Recognition of a helical protein surface by a nanobody

A helical protein surface poses a problem of mixed chemistry. Hydroxyl groups, hydrophobic side chains and charges of both signs lie within a few turns of one another, and a binder must cover the nonpolar groups while compensating the polar ones for the water they lose. The target here is a nucleotidyltransferase substrate binding protein from Gammaproteobacteria, possibly a single domain of it, and the binder is a nanobody.

Target sequence: MLYLNVEHLRRCMQTLDSSLTFYRKAEPDSIDQEVFRNAIIKSYELTQETAFKLLKKALKAYGHGGKKLESIPIKTFCAWLLIMT

Starting nanobody: QVQLVESGGGLVQAGGSLRLSCAASGFTIATSDIYWYRQAPGKEREWVAAISALSNIIRYADSVKGRFTISRDNAKNTVYLQMNSLKPEDTAVYYCNVDNRRIFRGGDEYWGQGTQVTVSA

All structures and outcomes described here are predicted, and none has been measured. Residues are numbered sequentially along each chain, without an antibody numbering scheme. Substitutions are always in the binder, and each mutant is made from and compared with the incumbent, the best design so far. The first incumbent is the starting nanobody, which has no reliable pose on the target.

1. The substitution is D to S at position 33, in CDR1, where the aspartate has no assignable contacts for want of a pose. The mutant ranks higher and becomes the incumbent. S33 rests against target T21. A small, neutral side chain may be easier to accommodate in this background, although that contact hardly explains the gain.

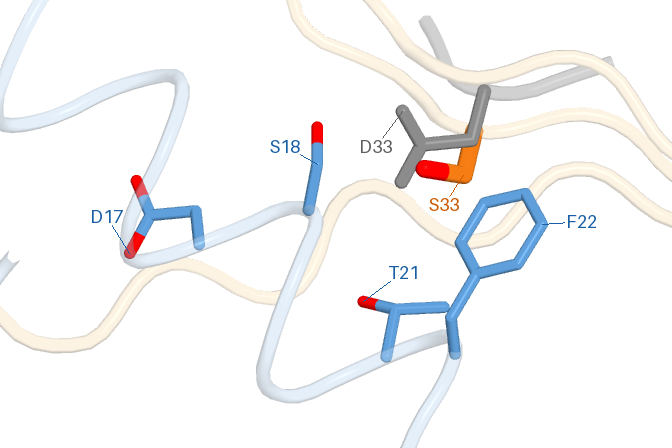
D to S at position 33, with the old side chain in gray, the new one in orange and target D17, S18, T21 and F22 in blue. Only one of the repeated predictions is pictured each time, with dashes for its possible hydrogen bonds; the text counts only contacts that most of the models share.

2. This mutant combines S to D at position 33 with two CDR2 substitutions, S to G at position 55 and I to Y at position 57. In the incumbent, S33 touches target T21, S55 has no stable partner, and I57 lies against target F22 and F36. The modelled interface improves greatly, and all three are carried forward. Y57 keeps both aromatic contacts, extends over target T15, S18 and S19, and hydrogen-bonds to S19. D33 hydrogen-bonds to target S18 and T21. Binder A53 and L54 now meet target Q14 and R11, respectively, and N56 bonds to target T15, while R105 loses its bond to target T85. Tyrosine plausibly suits a patch where rings adjoin hydroxyls, but its contribution is not isolated.

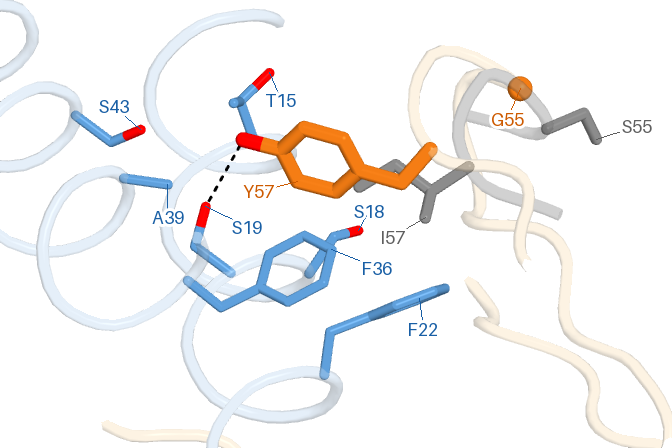
I to Y at position 57 and S to G at position 55, with target T15, S18, S19, F22 and F36.

3. The substitutions are D to L at position 33, N to Q at position 97 and E to Y at position 109. D33 hydrogen-bonds to target S18 and T21, while target K25 has a hydrogen bond with N97 and a salt bridge with E109. The mutant ranks far lower and cannot be placed with confidence. Removing carboxylates from hydroxyl and ammonium partners is a likely cause, though the blame cannot be apportioned.

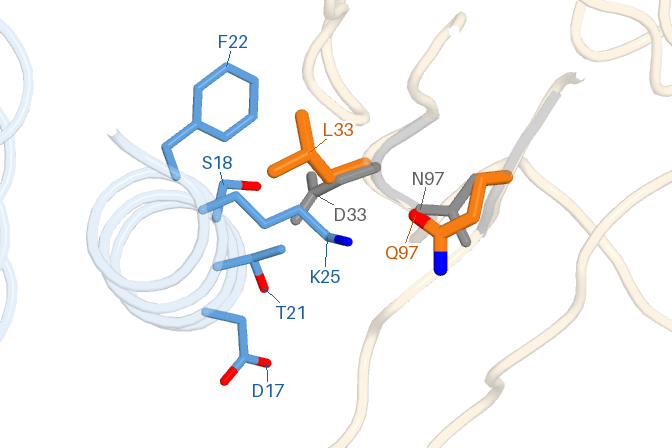
D to L at position 33 and N to Q at position 97, laid onto the earlier pose beside target S18, T21, F22 and K25.

4. Here A to K at position 30 joins N to D at position 56 and Y to I at position 57. A30 makes no lasting contact, N56 bonds to target T15, and Y57 spans target T15, S18, S19, F22 and F36. The modelled interface deteriorates sharply. K30 finds no partner, D56 only grazes target T15, and I57 retains just the two phenylalanines. Binder R59 also leaves target F22. The combined retreat of CDR2 from the hydroxyl groups probably accounts for the decline.

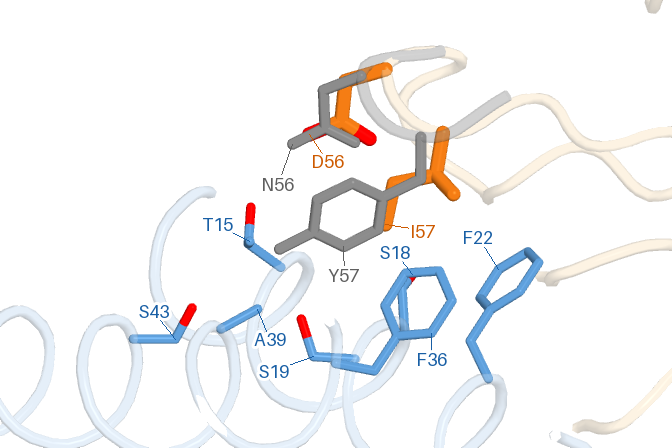
Y to I at position 57 and N to D at position 56, with target T15, S18, S19, F22 and F36.

5. N to D at position 56 is made alone, replacing the amide that bonds to target T15. The mutant underperforms in silico. D56 still hydrogen-bonds to that threonine, so the contacts do not explain the result. The cost may lie in partly desolvating a charge where a neutral group suffices.

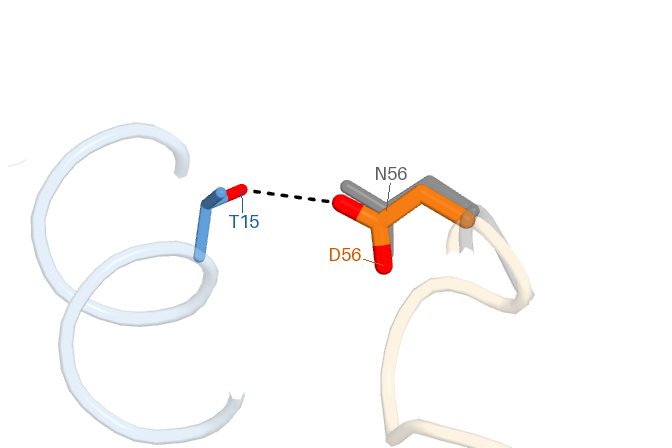
N to D at position 56, beside target T15.

6. Two substitutions fall in CDR3: N to D at position 97 and R to V at position 102. N97 hydrogen-bonds to target K25, and R102 forms a salt bridge with target D17. This mutant outperforms the incumbent in silico and replaces it. D97 now forms a salt bridge with target K25. V102 touches target D17 without an ion pair, and binder F104 gains both contact and a backbone hydrogen bond with the same aspartate. The benefit could come from the new charge pair, a better-seated loop, or both.

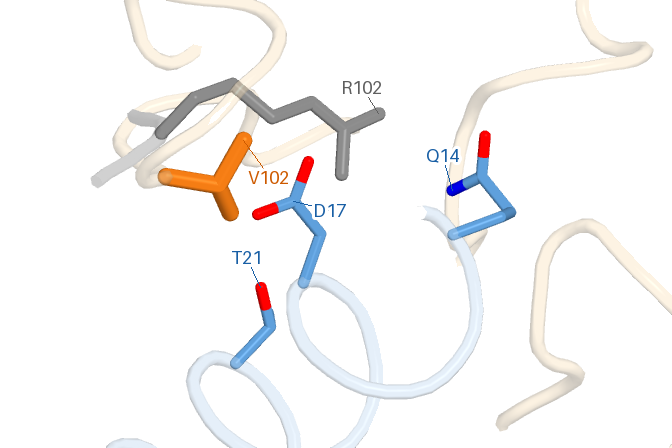
R to V at position 102, with target Q14, D17 and T21.

7. T to D at position 31 is paired with V to L at position 102. T31 brushes target Q14, and V102 sits against target D17. The pair ranks lower. D31 gains a hydrogen bond to target Q14 and L102 still touches target D17, but F104 loses its backbone bond there. Valine, which branches next to the main chain, may support a loop shape that leucine does not.

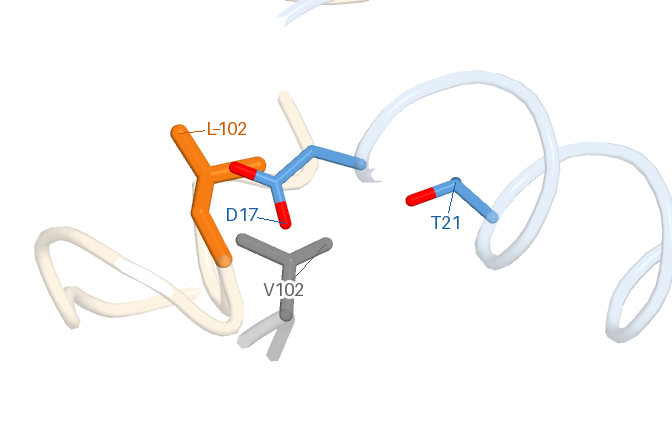
V to L at position 102, with target D17 and T21.

8. The sole substitution is T to D at position 31, where threonine makes glancing contact with target Q14. The ranking is essentially unchanged, and the incumbent stays. D31 is just as marginal, and binder D99 loses contact with target T21 at no evident cost. This points to the leucine as the likelier liability in mutant 7.

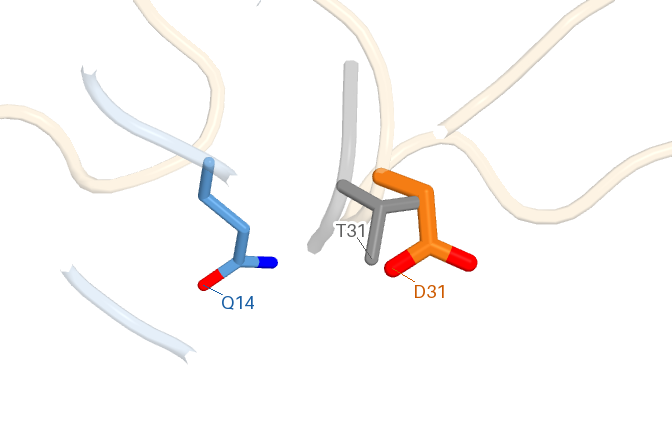
T to D at position 31, beside target Q14.

9. N to D at position 56 is combined with N to D at position 100. N56 bonds to target T15, whereas N100 has no regular partner on the target. The mutant underperforms badly in silico, and no dependable pose emerges. D56 is already suspect from mutant 5, but an added penalty from D100 cannot be excluded.

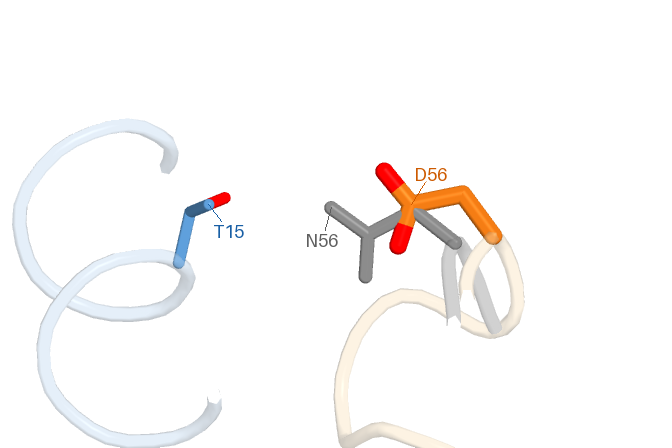
N to D at position 56, laid onto the earlier pose beside target T15.

10. The substitutions are A to K at position 53, Y to F at position 57 and F to W at position 104. A53 skims target S18; Y57 covers target S18, S19, F22 and F36 and bonds to S19; F104 contacts target M13, L16, D17 and T47. The mutant ranks about level and is not adopted. K53 gains a salt bridge to target D17 and a hydrogen bond to target S18. F57 keeps the ring contacts without the hydrogen bond, and W104 meets target M13, D17 and T85 without the backbone bond. Binder D33 now lies near the like-charged target D17, and D99 loses its salt bridge to target R24. Gains and losses appear to cancel.

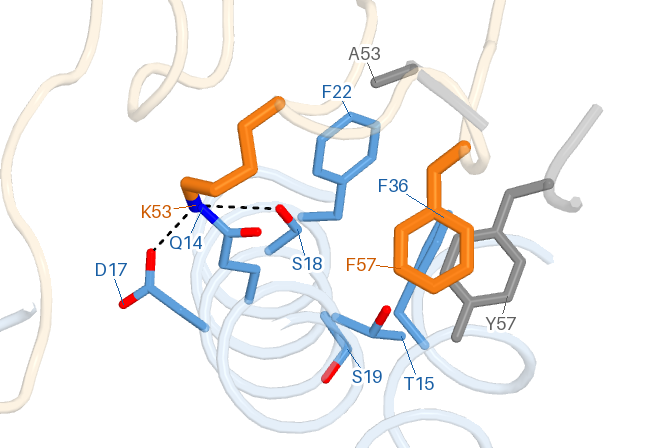
Y to F at position 57 and A to K at position 53, with target Q14, D17, S18, S19, F22 and F36.

11. L to Y at position 54 accompanies Y to F at position 57. L54 lies along target R11 and Q14, and Y57 bonds to target S19 while covering the aromatic patch. The modelled interface deteriorates. Y54 keeps the leucine's partners and binder R105 gains a bond to target Q14, but F57, though still seated, cannot bond to the serine. The missing hydroxyl may go uncompensated here, or the larger residue at position 54 may fit less well.

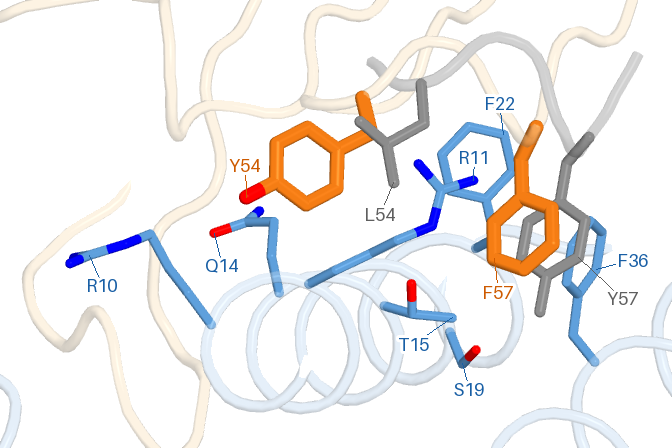
Y to F at position 57 and L to Y at position 54, with target R11, Q14, S19, F22 and F36.

12. This mutant carries V to L at position 102 and E to D at position 109. V102 touches target D17, and E109 forms a salt bridge with target K25. It ranks below the incumbent. D109, shorter by a methylene, has no stable contact, and L102 again coincides with loss of the backbone bond from F104 to target D17. Either loss could matter: conserving charge or hydrophobicity does not conserve reach or shape.

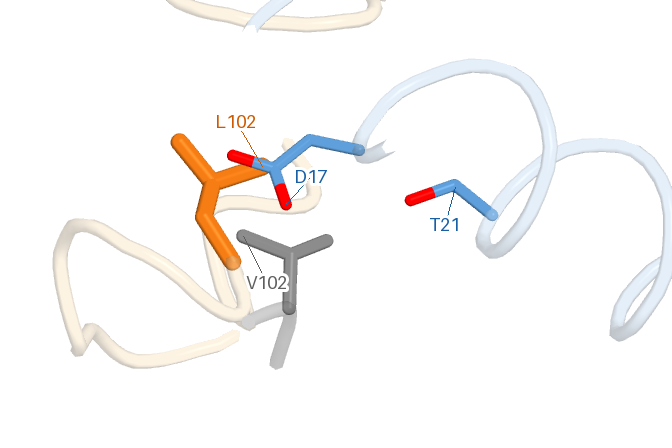
V to L at position 102, beside target D17 and T21.

13. CDR2 receives A to Y at position 50, S to L at position 52 and Y to L at position 57. All three original residues touch target F22, and Y57 also bonds to target S19. The mutant ranks far lower, with no trustworthy pose. Enlarging two small residues may crowd the target's ring just as its aromatic partner is removed, but these effects cannot be separated.

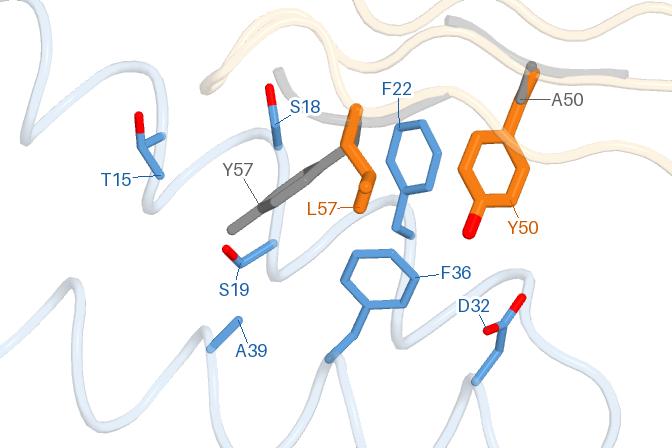
Y to L at position 57 and A to Y at position 50, laid onto the earlier pose with target S19, F22, D32 and F36.

14. L to E at position 54 replaces the side chain lying against target R11 and Q14. In silico the mutant underperforms by a wide margin, and its placement becomes uncertain. Although glutamate could in principle pair with the arginine, this position seems to need an uncharged surface against the target's long side chains, which both leucine and tyrosine supply.

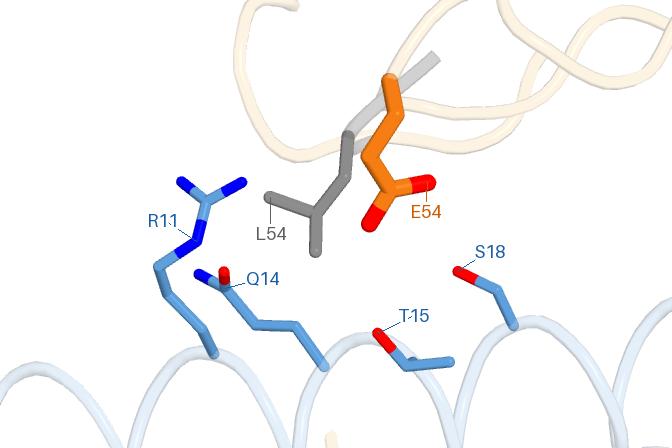
L to E at position 54, with target R11, Q14, T15 and S18.

15. N to D at position 56 is again made alone, now in the incumbent carrying D97 and V102, where N56 still bonds to target T15. The mutant ranks far lower and has no settled pose. The penalty exceeds that in mutant 5, perhaps because this more negative binder tolerates another carboxylate less well.

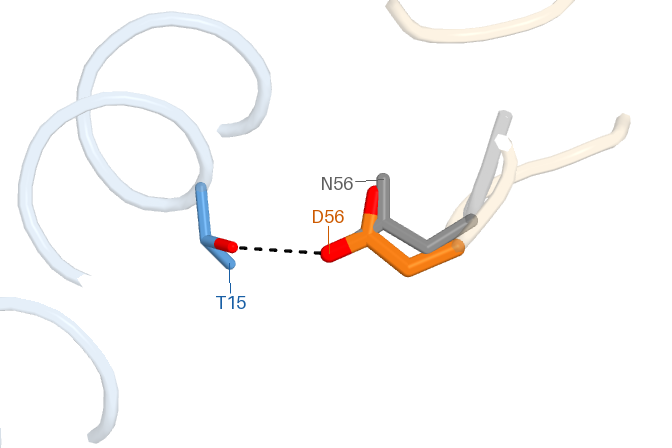
N to D at position 56, with target T15.

16. The substitutions are D to I at position 33, Y to E at position 35 and R to W at position 101. D33 bonds to target S18 and T21, and Y35 covers target T21, F22 and K25. R101 makes a backbone hydrogen bond with target R24, despite lying near that residue's positive charge and that of target K25. The modelled interface deteriorates severely, leaving no credible pose. Losing polar bonds and ring contacts together is a plausible cause, with no single substitution singled out.

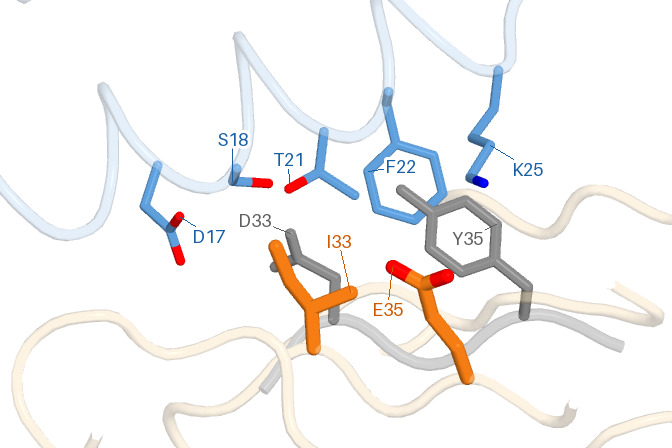
D to I at position 33 and Y to E at position 35, with target S18, T21, F22 and K25.

17. Y to T at position 57 comes with D to Y at position 99. Y57 covers target S18, S19, F22 and F36, while D99 touches target T21 and forms salt bridges with target R24 and K25. The mutant falls far below the incumbent, and its contacts cannot be assigned. Threonine has a hydroxyl but probably lacks the reach of tyrosine, and Y99 offers the basic pair no countercharge; either could be responsible.

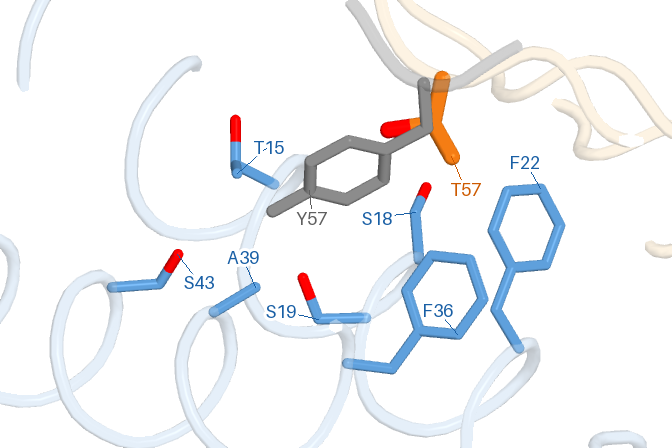
Y to T at position 57, with target S18, S19, F22 and F36.

18. T to D at position 31 is joined to N to D at position 56. T31 scarcely reaches target Q14, and N56 bonds to target T15. The combination underperforms greatly in silico and yields no reliable pose. Since D31 alone is neutral in this background and D56 alone is severely detrimental, position 56 is the probable cause.

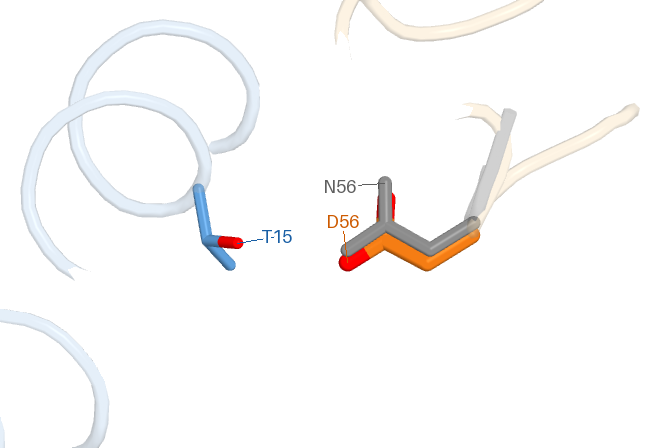
N to D at position 56, superimposed on the earlier pose next to target T15.

The best design overall is mutant 6, which ranks far above the starting nanobody and has a confidently predicted interface. It carries S to G at position 55, I to Y at position 57, N to D at position 97 and R to V at position 102, with the original aspartate restored at position 33.

Final nanobody: QVQLVESGGGLVQAGGSLRLSCAASGFTIATSDIYWYRQAPGKEREWVAAISALGNYIRYADSVKGRFTISRDNAKNTVYLQMNSLKPEDTAVYYCDVDNRVIFRGGDEYWGQGTQVTVSA

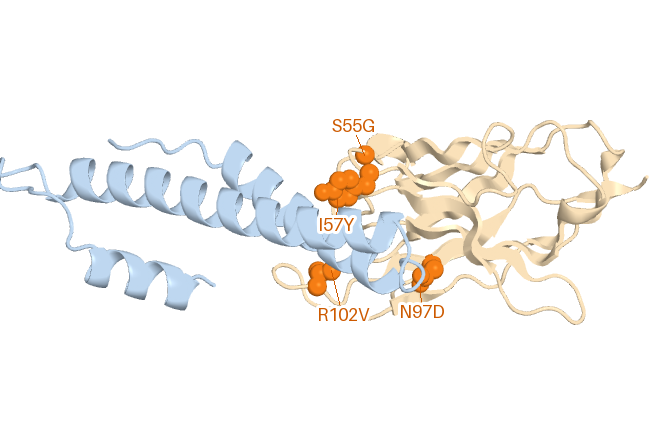
The whole final complex, with the target in pale blue, the binder in pale orange and the side chains that differ from the start as orange spheres.

For this target, the predictions favor a binder that surrounds the exposed aromatic rings while satisfying the hydroxyl groups beside them. Binder Y57 does both, covering target F22 and F36 and bonding to target S19. Phenylalanine preserves that packing, whereas every mutant that exchanges the tyrosine for a nonaromatic residue ranks far lower, albeit with other substitutions present. Y35 and the small A50 and S52 also border target F22, as does R59, which pairs with target D32. Along the helix, the favored arrangement has D33 bonding to target S18 and T21, a neutral amide at position 56 for target T15, and leucine at position 54 against target R11 and Q14.

In CDR3, the predictions favor carboxylates facing the target's basic patch: D97, D99 and the longer E109 converge on target K25, and D99 also engages target R24. Target D17 is met by backbone hydrogen bonds from I103 and F104, which between them cover target M13, L16, L20 and T47, with valine apparently preferable to leucine at position 102.

Negative charge is therefore favored only in particular places. It makes little difference at position 31, and at positions 54 and 56 it is the clearest thing to avoid. On the weaker evidence of combined substitutions, the predictions also disfavor bulk at positions 50 and 52, hydrophobic residues at position 33, and removing or shortening the acids that reach target K25.